# Side-chain recognition between a minibinder and a bacterial ACB domain-containing protein

The target was a bacterial ACB domain-containing protein.

Target sequence: MSDLKKKFEAASASVLKAKKDPGNDMKLKLYAHYKQATEGDVKGDKPGFTDFVNRAKYEAWGKLKGMGPDDAMTAYVKLADRVTRED

Starting binder sequence: LKFKPGITEDELIEMLRNDKELKKIFRKEFKKAGYSDEQIEKHFEGALILLRKSVKILIEFFKNGEINEKQANKILEIYKKQMPKYKYFLQ

Predicted structure:
Amino acid sequence: MSDLKKKFEAASASVLKAKKDPGNDMKLKLYAHYKQATEGDVKGDKPGFTDFVNRAKYEAWGKLKGMGPDDAMTAYVKLADRVTRED
Amino acid sequence: LKFKPGITEDELIEMLRNDKELKKIFRKEFKKAGYSDEQIEKHFEGALILLRKSVKILIEFFKNGEINEKQANKILEIYKKQMPKYKYFLQ
Repeated sequence: MSDLKKKFEAASASVLKAKKDPGNDMKLKLYAHYKQATEGDVKGDKPGFTDFVNRAKYEAWGKLKGMGPDDAMTAYVKLADRVTRED
Repeated sequence: LKFKPGITEDELIEMLRNDKELKKIFRKEFKKAGYSDEQIEKHFEGALILLRKSVKILIEFFKNGEINEKQANKILEIYKKQMPKYKYFLQ
């Protein structure tokens, strides 16, 4: 396991344990980068506009299309550091 | 609060922002999850920001005749029900 992947997994665990809620925008960014890092480009059918939460998640993930796993992990770690540092 | 012909995106979002029953339900659900009043307001505004994209499509569908007023109001009620049930999570 690469050093970056170890940092990514540690960052993910830390975000899940964080006591302070980072807000919807930051949570959506974290979600999107996590999905890009672990599953690649956005998959499945885009949720209809009547499901605005899952549609927002799908669109945020889709904005990262083409981003490689290492770049997504790096971005995730930086976002996670901001969130967990404020705990 | 109801969807009306001619309603703009801004008017619809403002209507939702001022919906007392929606706010009551939203606060109840977020207080059960341990959120402070400040966090609840931040999340409520965040939900409106995310919903705005879907509201644009709803209005376009109505203007294009793809849905009627009754259908538009039904979708609006679905949005209201979605807002308090979702915390945007990290996975």

All structures and binding outcomes described here were computed, and none was measured.

## Trial 1

Mutating the binder's Leu50 to Ala, Ser54 to Met and Met83 to Val was predicted to be unfavorable for binding. Leu50 and Met83 had both rested against target Phe52, while Ser54 had hydrogen-bonded to the backbone of target Phe49. The variant could not be placed reliably on the target, and the starting sequence remained the working design.

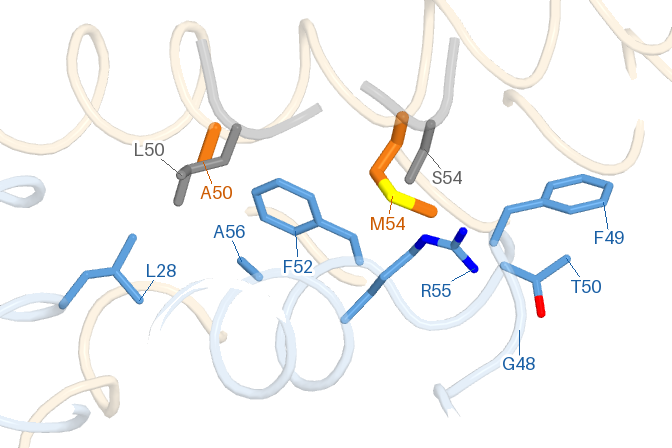
Ser54 to Met and Leu50 to Ala near target Phe49, Phe52 and Ala56, with old side chains gray, new ones orange and target residues blue. These views use one predicted model apiece and draw its polar contacts as dashes; a bond that most other predictions lack is treated as absent in the text.

## Trial 2

The variant combining His43 to Tyr, Phe61 to Lys and Tyr79 to Phe was expected to bind far more tightly, and became the working design. Tyr43 touched target Asp21 but gave up histidine's hydrogen bonds. Lys61 and Phe79 kept contact with target Phe49, although Phe79 lacked the hydroxyl to bond to its backbone. Elsewhere, the binder's Gly46 backbone gained a hydrogen bond to target Asn24, and binder Ile78 met target Thr50. The binder may have seated better, but no single mutation could be credited.

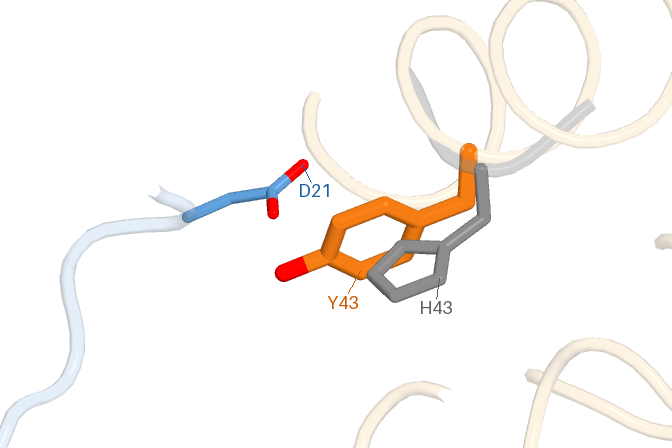
His43 to Tyr beside target Asp21, with the old binder superimposed on the new pose.

## Trial 3

Introduced into the working design, Phe89 to Tyr lowered the predicted affinity. This loop residue kept contact with target Asn24 and Val53 but left Lys27, Leu28 and Lys57. The salt bridge from binder Lys85 to target Asp51 also disappeared. The added hydroxyl may have suited poorly a surface formed partly by leucine and the hydrocarbon stems of lysines.

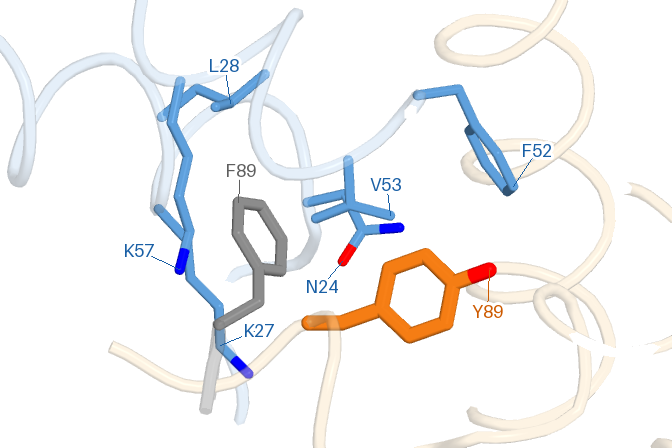
Phe89 to Tyr among target Asn24, Lys27, Leu28, Val53 and Lys57.

## Trial 4

Together, Lys42 to His, Leu51 to Trp and Ile57 to Met were computed to be strongly unfavorable. Lys42 had lacked a steady partner, whereas Leu51 and Ile57 had lain against target Phe52 and Phe49, respectively. Bulky tryptophan may have caused crowding, but no dependable model of the complex emerged and the mutations were not separated.

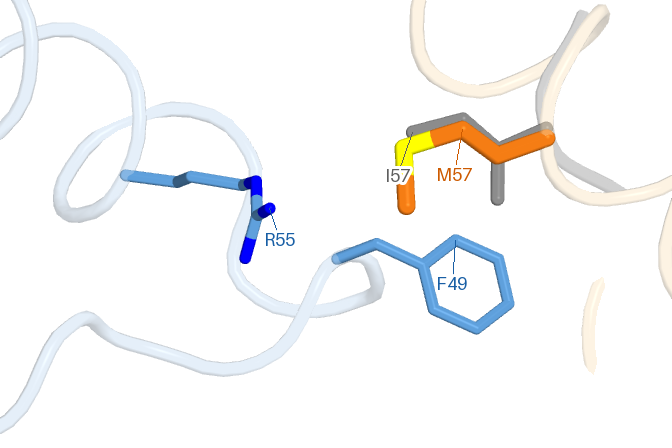
Ile57 to Met near target Phe49 and Arg55.

## Trial 5

The Ser54 to Met variant was expected to bind far less tightly than the working design. Serine had fitted against target Phe49 while hydrogen-bonding to its backbone. Methionine is longer and has no hydroxyl, which could explain the loss, although the variant's placement was uncertain.

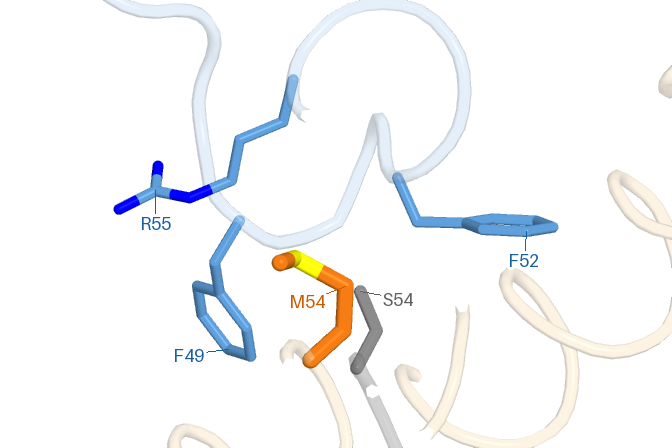
Ser54 to Met near target Phe49, Phe52 and Arg55.

## Trial 6

Placed in the binder, Leu50 to Phe severely compromised the modelled affinity. The ring still touched target Phe52 and Ala56, and exchanged Val53 for Leu28. However, the binder lost the Gly46 hydrogen bond, the Ile78 contact and the Lys85 salt bridge. The larger side chain probably shifted the binder, at a cost that new hydrogen bonds from its Tyr43 could not repay.

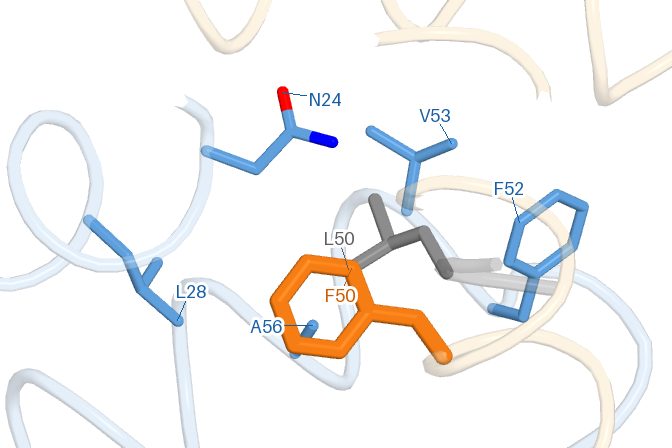
Leu50 to Phe among target Leu28, Phe52, Val53 and Ala56.

## Trial 7

For Ser54 to Arg, the prediction was unfavorable. Arginine lay against target Phe49 and Phe52, but forfeited the hydrogen bond to the Phe49 backbone and brought a positive charge near target Arg55. As with methionine, a long side chain seemed a poor substitute for a small hydrogen-bonding one.

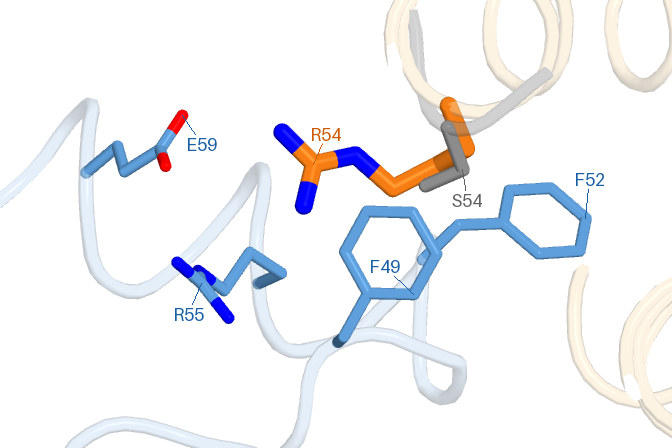
Ser54 to Arg near target Phe49, Phe52, Arg55 and Glu59.

## Trial 8

The Tyr43 to Arg variant was predicted to bind much more weakly than the working design. Arginine formed a salt bridge with target Asp21 but also approached the like charge of target Lys27, and binder Ile78 lost its contact and Lys85 its salt bridge. Repulsion and these distant losses apparently outweighed the new ion pair.

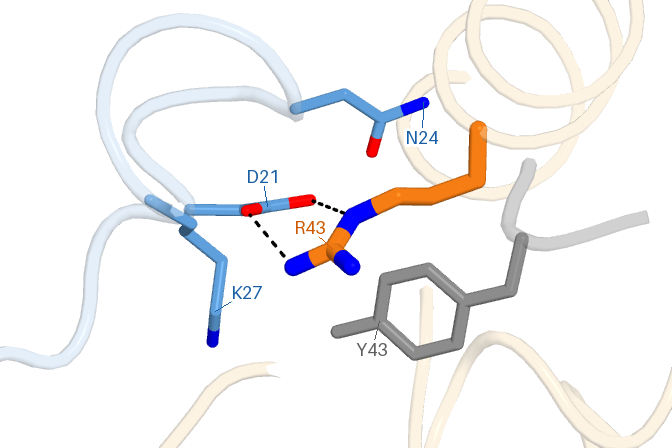
Tyr43 to Arg near target Asp21, Asn24 and Lys27.

## Trial 9

Introduced into the binder, Phe89 to Ile improved the predicted affinity and was carried forward. Isoleucine covered less of the target, retaining Lys27 and Leu28, but its neighbors gained: the Tyr88 backbone hydrogen-bonded to target Lys57, and Leu90 reached target Leu30. A compact aliphatic residue may have let this segment settle better than either aromatic ring had.

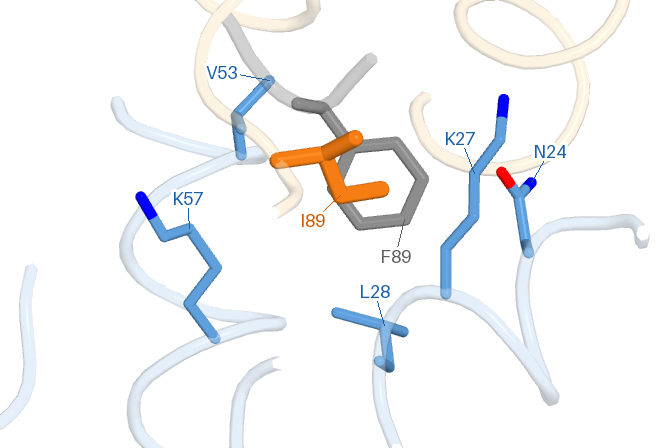
Phe89 to Ile among target Asn24, Lys27, Leu28, Val53 and Lys57.

## Trial 10

Tyr43 to Ala was computed to be favorable and joined the working design. Alanine only grazed target Asp21, but binder Lys42 took up that contact, and binder Leu50 reached target Asn24. Removing the ring plausibly allowed the helix a closer approach, which the long arginine would not have offered.

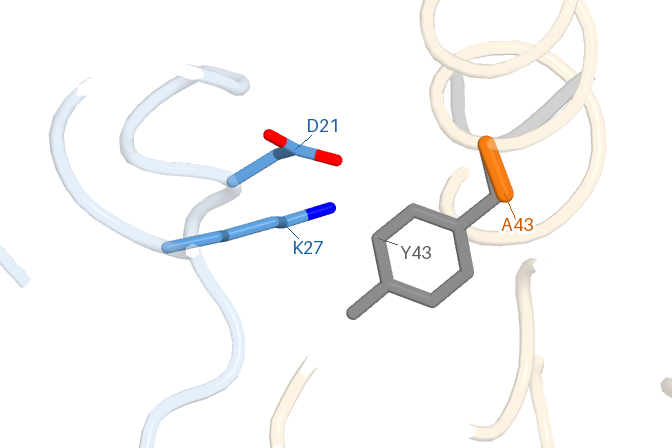
Tyr43 to Ala near target Asp21 and Lys27.

## Trial 11

The variant with Gly46 to Leu, Leu51 to Trp and Ile78 to Asn was expected to bind far less tightly than the working design. The original residues had engaged target Asn24, Phe52 and Thr50, respectively. Added bulk or lost hydrophobic contact could have been responsible, but there was no trustworthy structure to distinguish them.

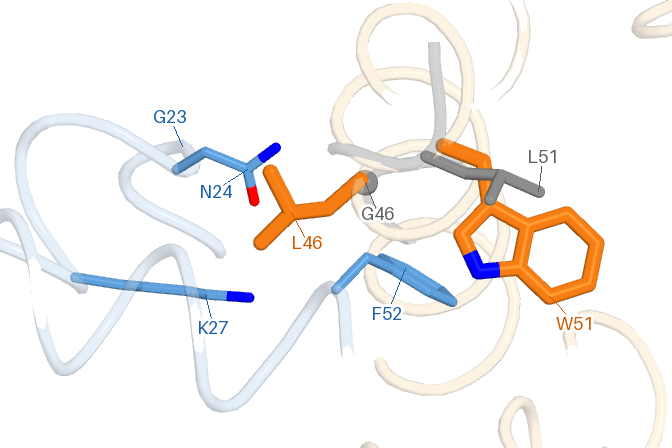
Gly46 to Leu and Leu51 to Trp near target Asn24 and Phe52, with the variant superimposed on the earlier design's pose.

## Trial 12

Lys61 to Met left the predicted affinity about the same, and lysine was retained. Both side chains leaned on target Phe49, suggesting that a flexible, partly nonpolar chain sufficed and that its charge mattered little.

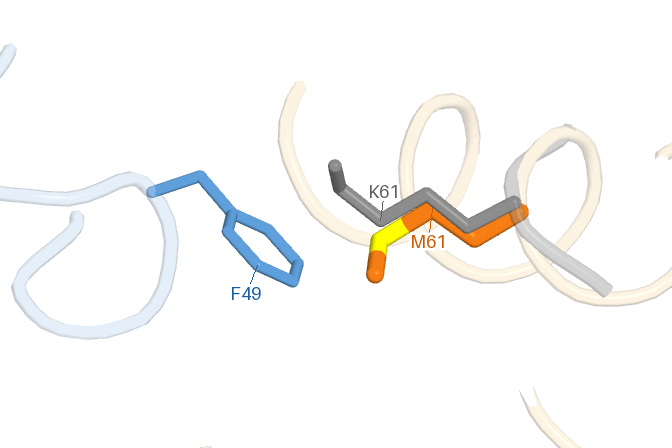
Lys61 to Met beside target Phe49.

## Trial 13

Ile57 to Lys had essentially no computed effect and was not adopted. Lysine maintained the contact with target Phe49 despite the nearby positive charge of target Arg55, while binder Leu50 slipped from target Asn24. The hydrocarbon stem of lysine presumably stood in for isoleucine.

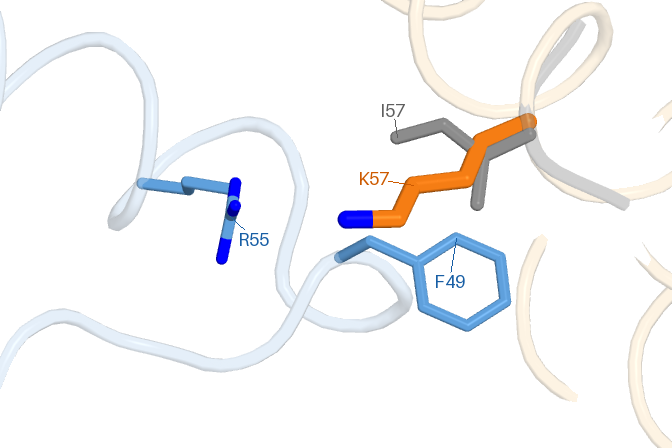
Ile57 to Lys near target Phe49 and Arg55.

## Trial 14

The variant bearing Leu50 to Phe, Leu58 to Pro and Tyr88 to Ile was predicted to bind far more weakly, and its bound arrangement was unresolved. Phenylalanine at position 50 had already been harmful alone. Leu58 had scarcely reached target Phe49, but proline could have disrupted its helix. Any effect on the hydrogen bond from the Tyr88 backbone to target Lys57 remained unknown.

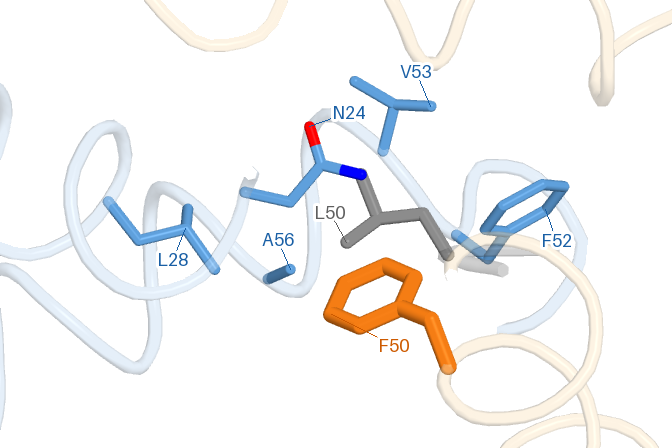
Leu50 to Phe among target Asn24, Leu28, Phe52, Val53 and Ala56.

## Trial 15

With Gln39 to Tyr in the binder, the modelled affinity was roughly conserved, so the working design stood. Glutamine had only brushed target Ala18 and Lys19, whereas tyrosine lay against target Lys20 and Asp21 and hydrogen-bonded to Lys27. The contacts did not explain why these additions brought no benefit.

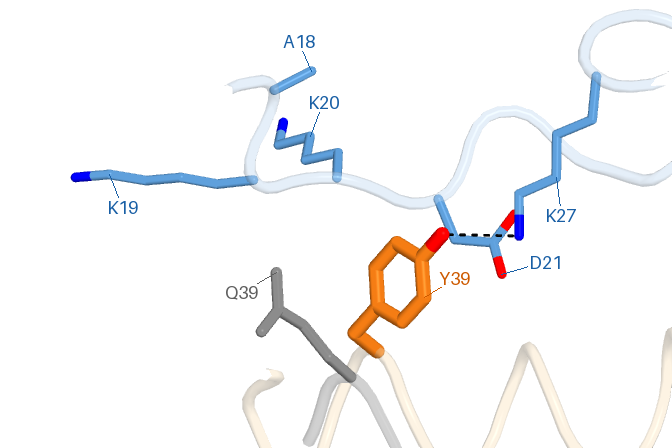
Gln39 to Tyr near target Ala18, Lys19, Lys20, Asp21 and Lys27.

## Trial 16

The combination of Leu50 to Asn, Lys74 to Glu and Ile78 to Ser was predicted to be highly unfavorable. Asn50 kept target Ala56 but lost Asn24 and Phe52, Ser78 hardly reached target Thr50, and position 74 had no steady partner in either form. The binder's Gly46 hydrogen bond and Lys85 salt bridge also vanished. Replacing hydrophobic contacts with polar groups was a likely cause, though the blame could not be apportioned.

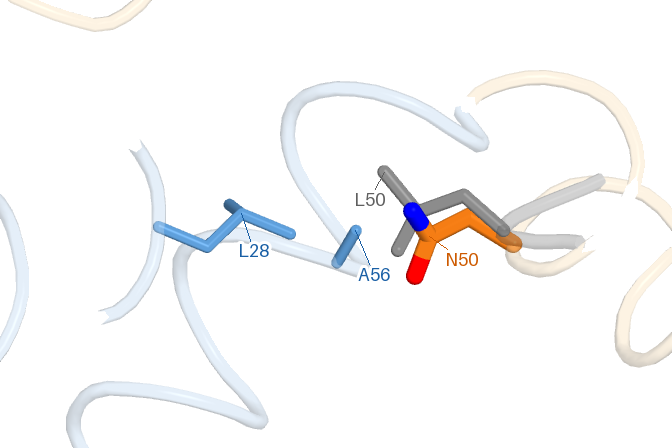
Leu50 to Asn near target Leu28 and Ala56, with the old binder superimposed on the new pose.

## Trial 17

The Ile57 to Phe variant was expected to bind about as well as the working design and was not kept. The ring preserved the contact with target Phe49, while binder Leu50 again lost target Asn24. As with lysine, supplying some nonpolar surface seemed to be enough.

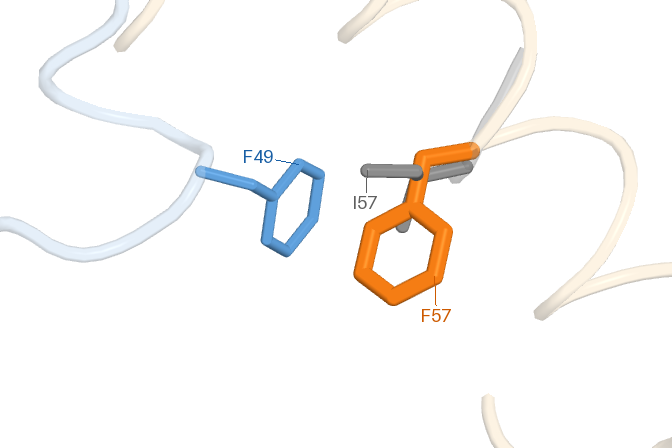
Ile57 to Phe beside target Phe49.

## What the predictions favor

The best design was that of trial 10, predicted to bind far more tightly than the start. It differed by His43 to Ala, Phe61 to Lys, Tyr79 to Phe and Phe89 to Ile.

Final binder sequence: LKFKPGITEDELIEMLRNDKELKKIFRKEFKKAGYSDEQIEKAFEGALILLRKSVKILIEKFKNGEINEKQANKILEIFKKQMPKYKYILQ

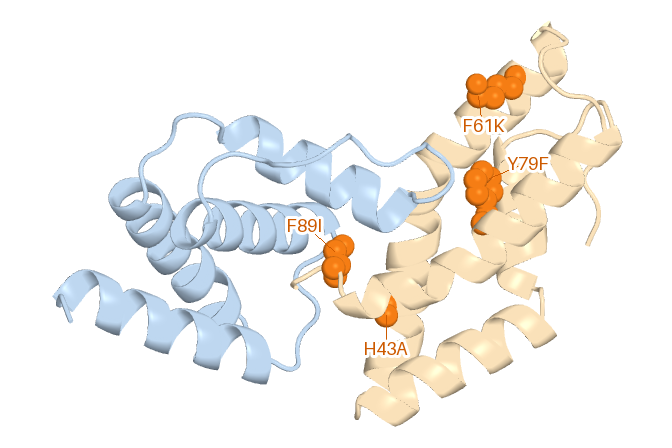
The final complex, with the target pale blue, the binder pale orange and side chains that differ from the start as orange spheres.

The confidently modelled interface centered on target Phe49 and Phe52. Binder Ser54, Ile57, Lys61, Ile75 and Phe79 surrounded the first, and Leu50, Leu51, Gln82 and Met83 the second. Polar links joined binder Gly46 to target Asn24, binder Tyr86 to target Asn24 and Lys27, and binder Tyr88 to target Lys57. Binder Lys85 paired with target Asp51, a salt bridge missing from several poorer variants.

In the binder, the predictions favor leucine at 50, a small hydrogen-bonding serine at 54, a small side chain at 43 and a compact aliphatic one at 89. Positions 57 and 61 tolerate varied side chains that still reach target Phe49. The predictions disfavor phenylalanine at 50, long side chains at 54, arginine at 43 and tyrosine at 89. Bulk at 46 or 51, polar residues at 50 or 78 and proline at 58 also warrant caution, although these were tested only alongside other mutations.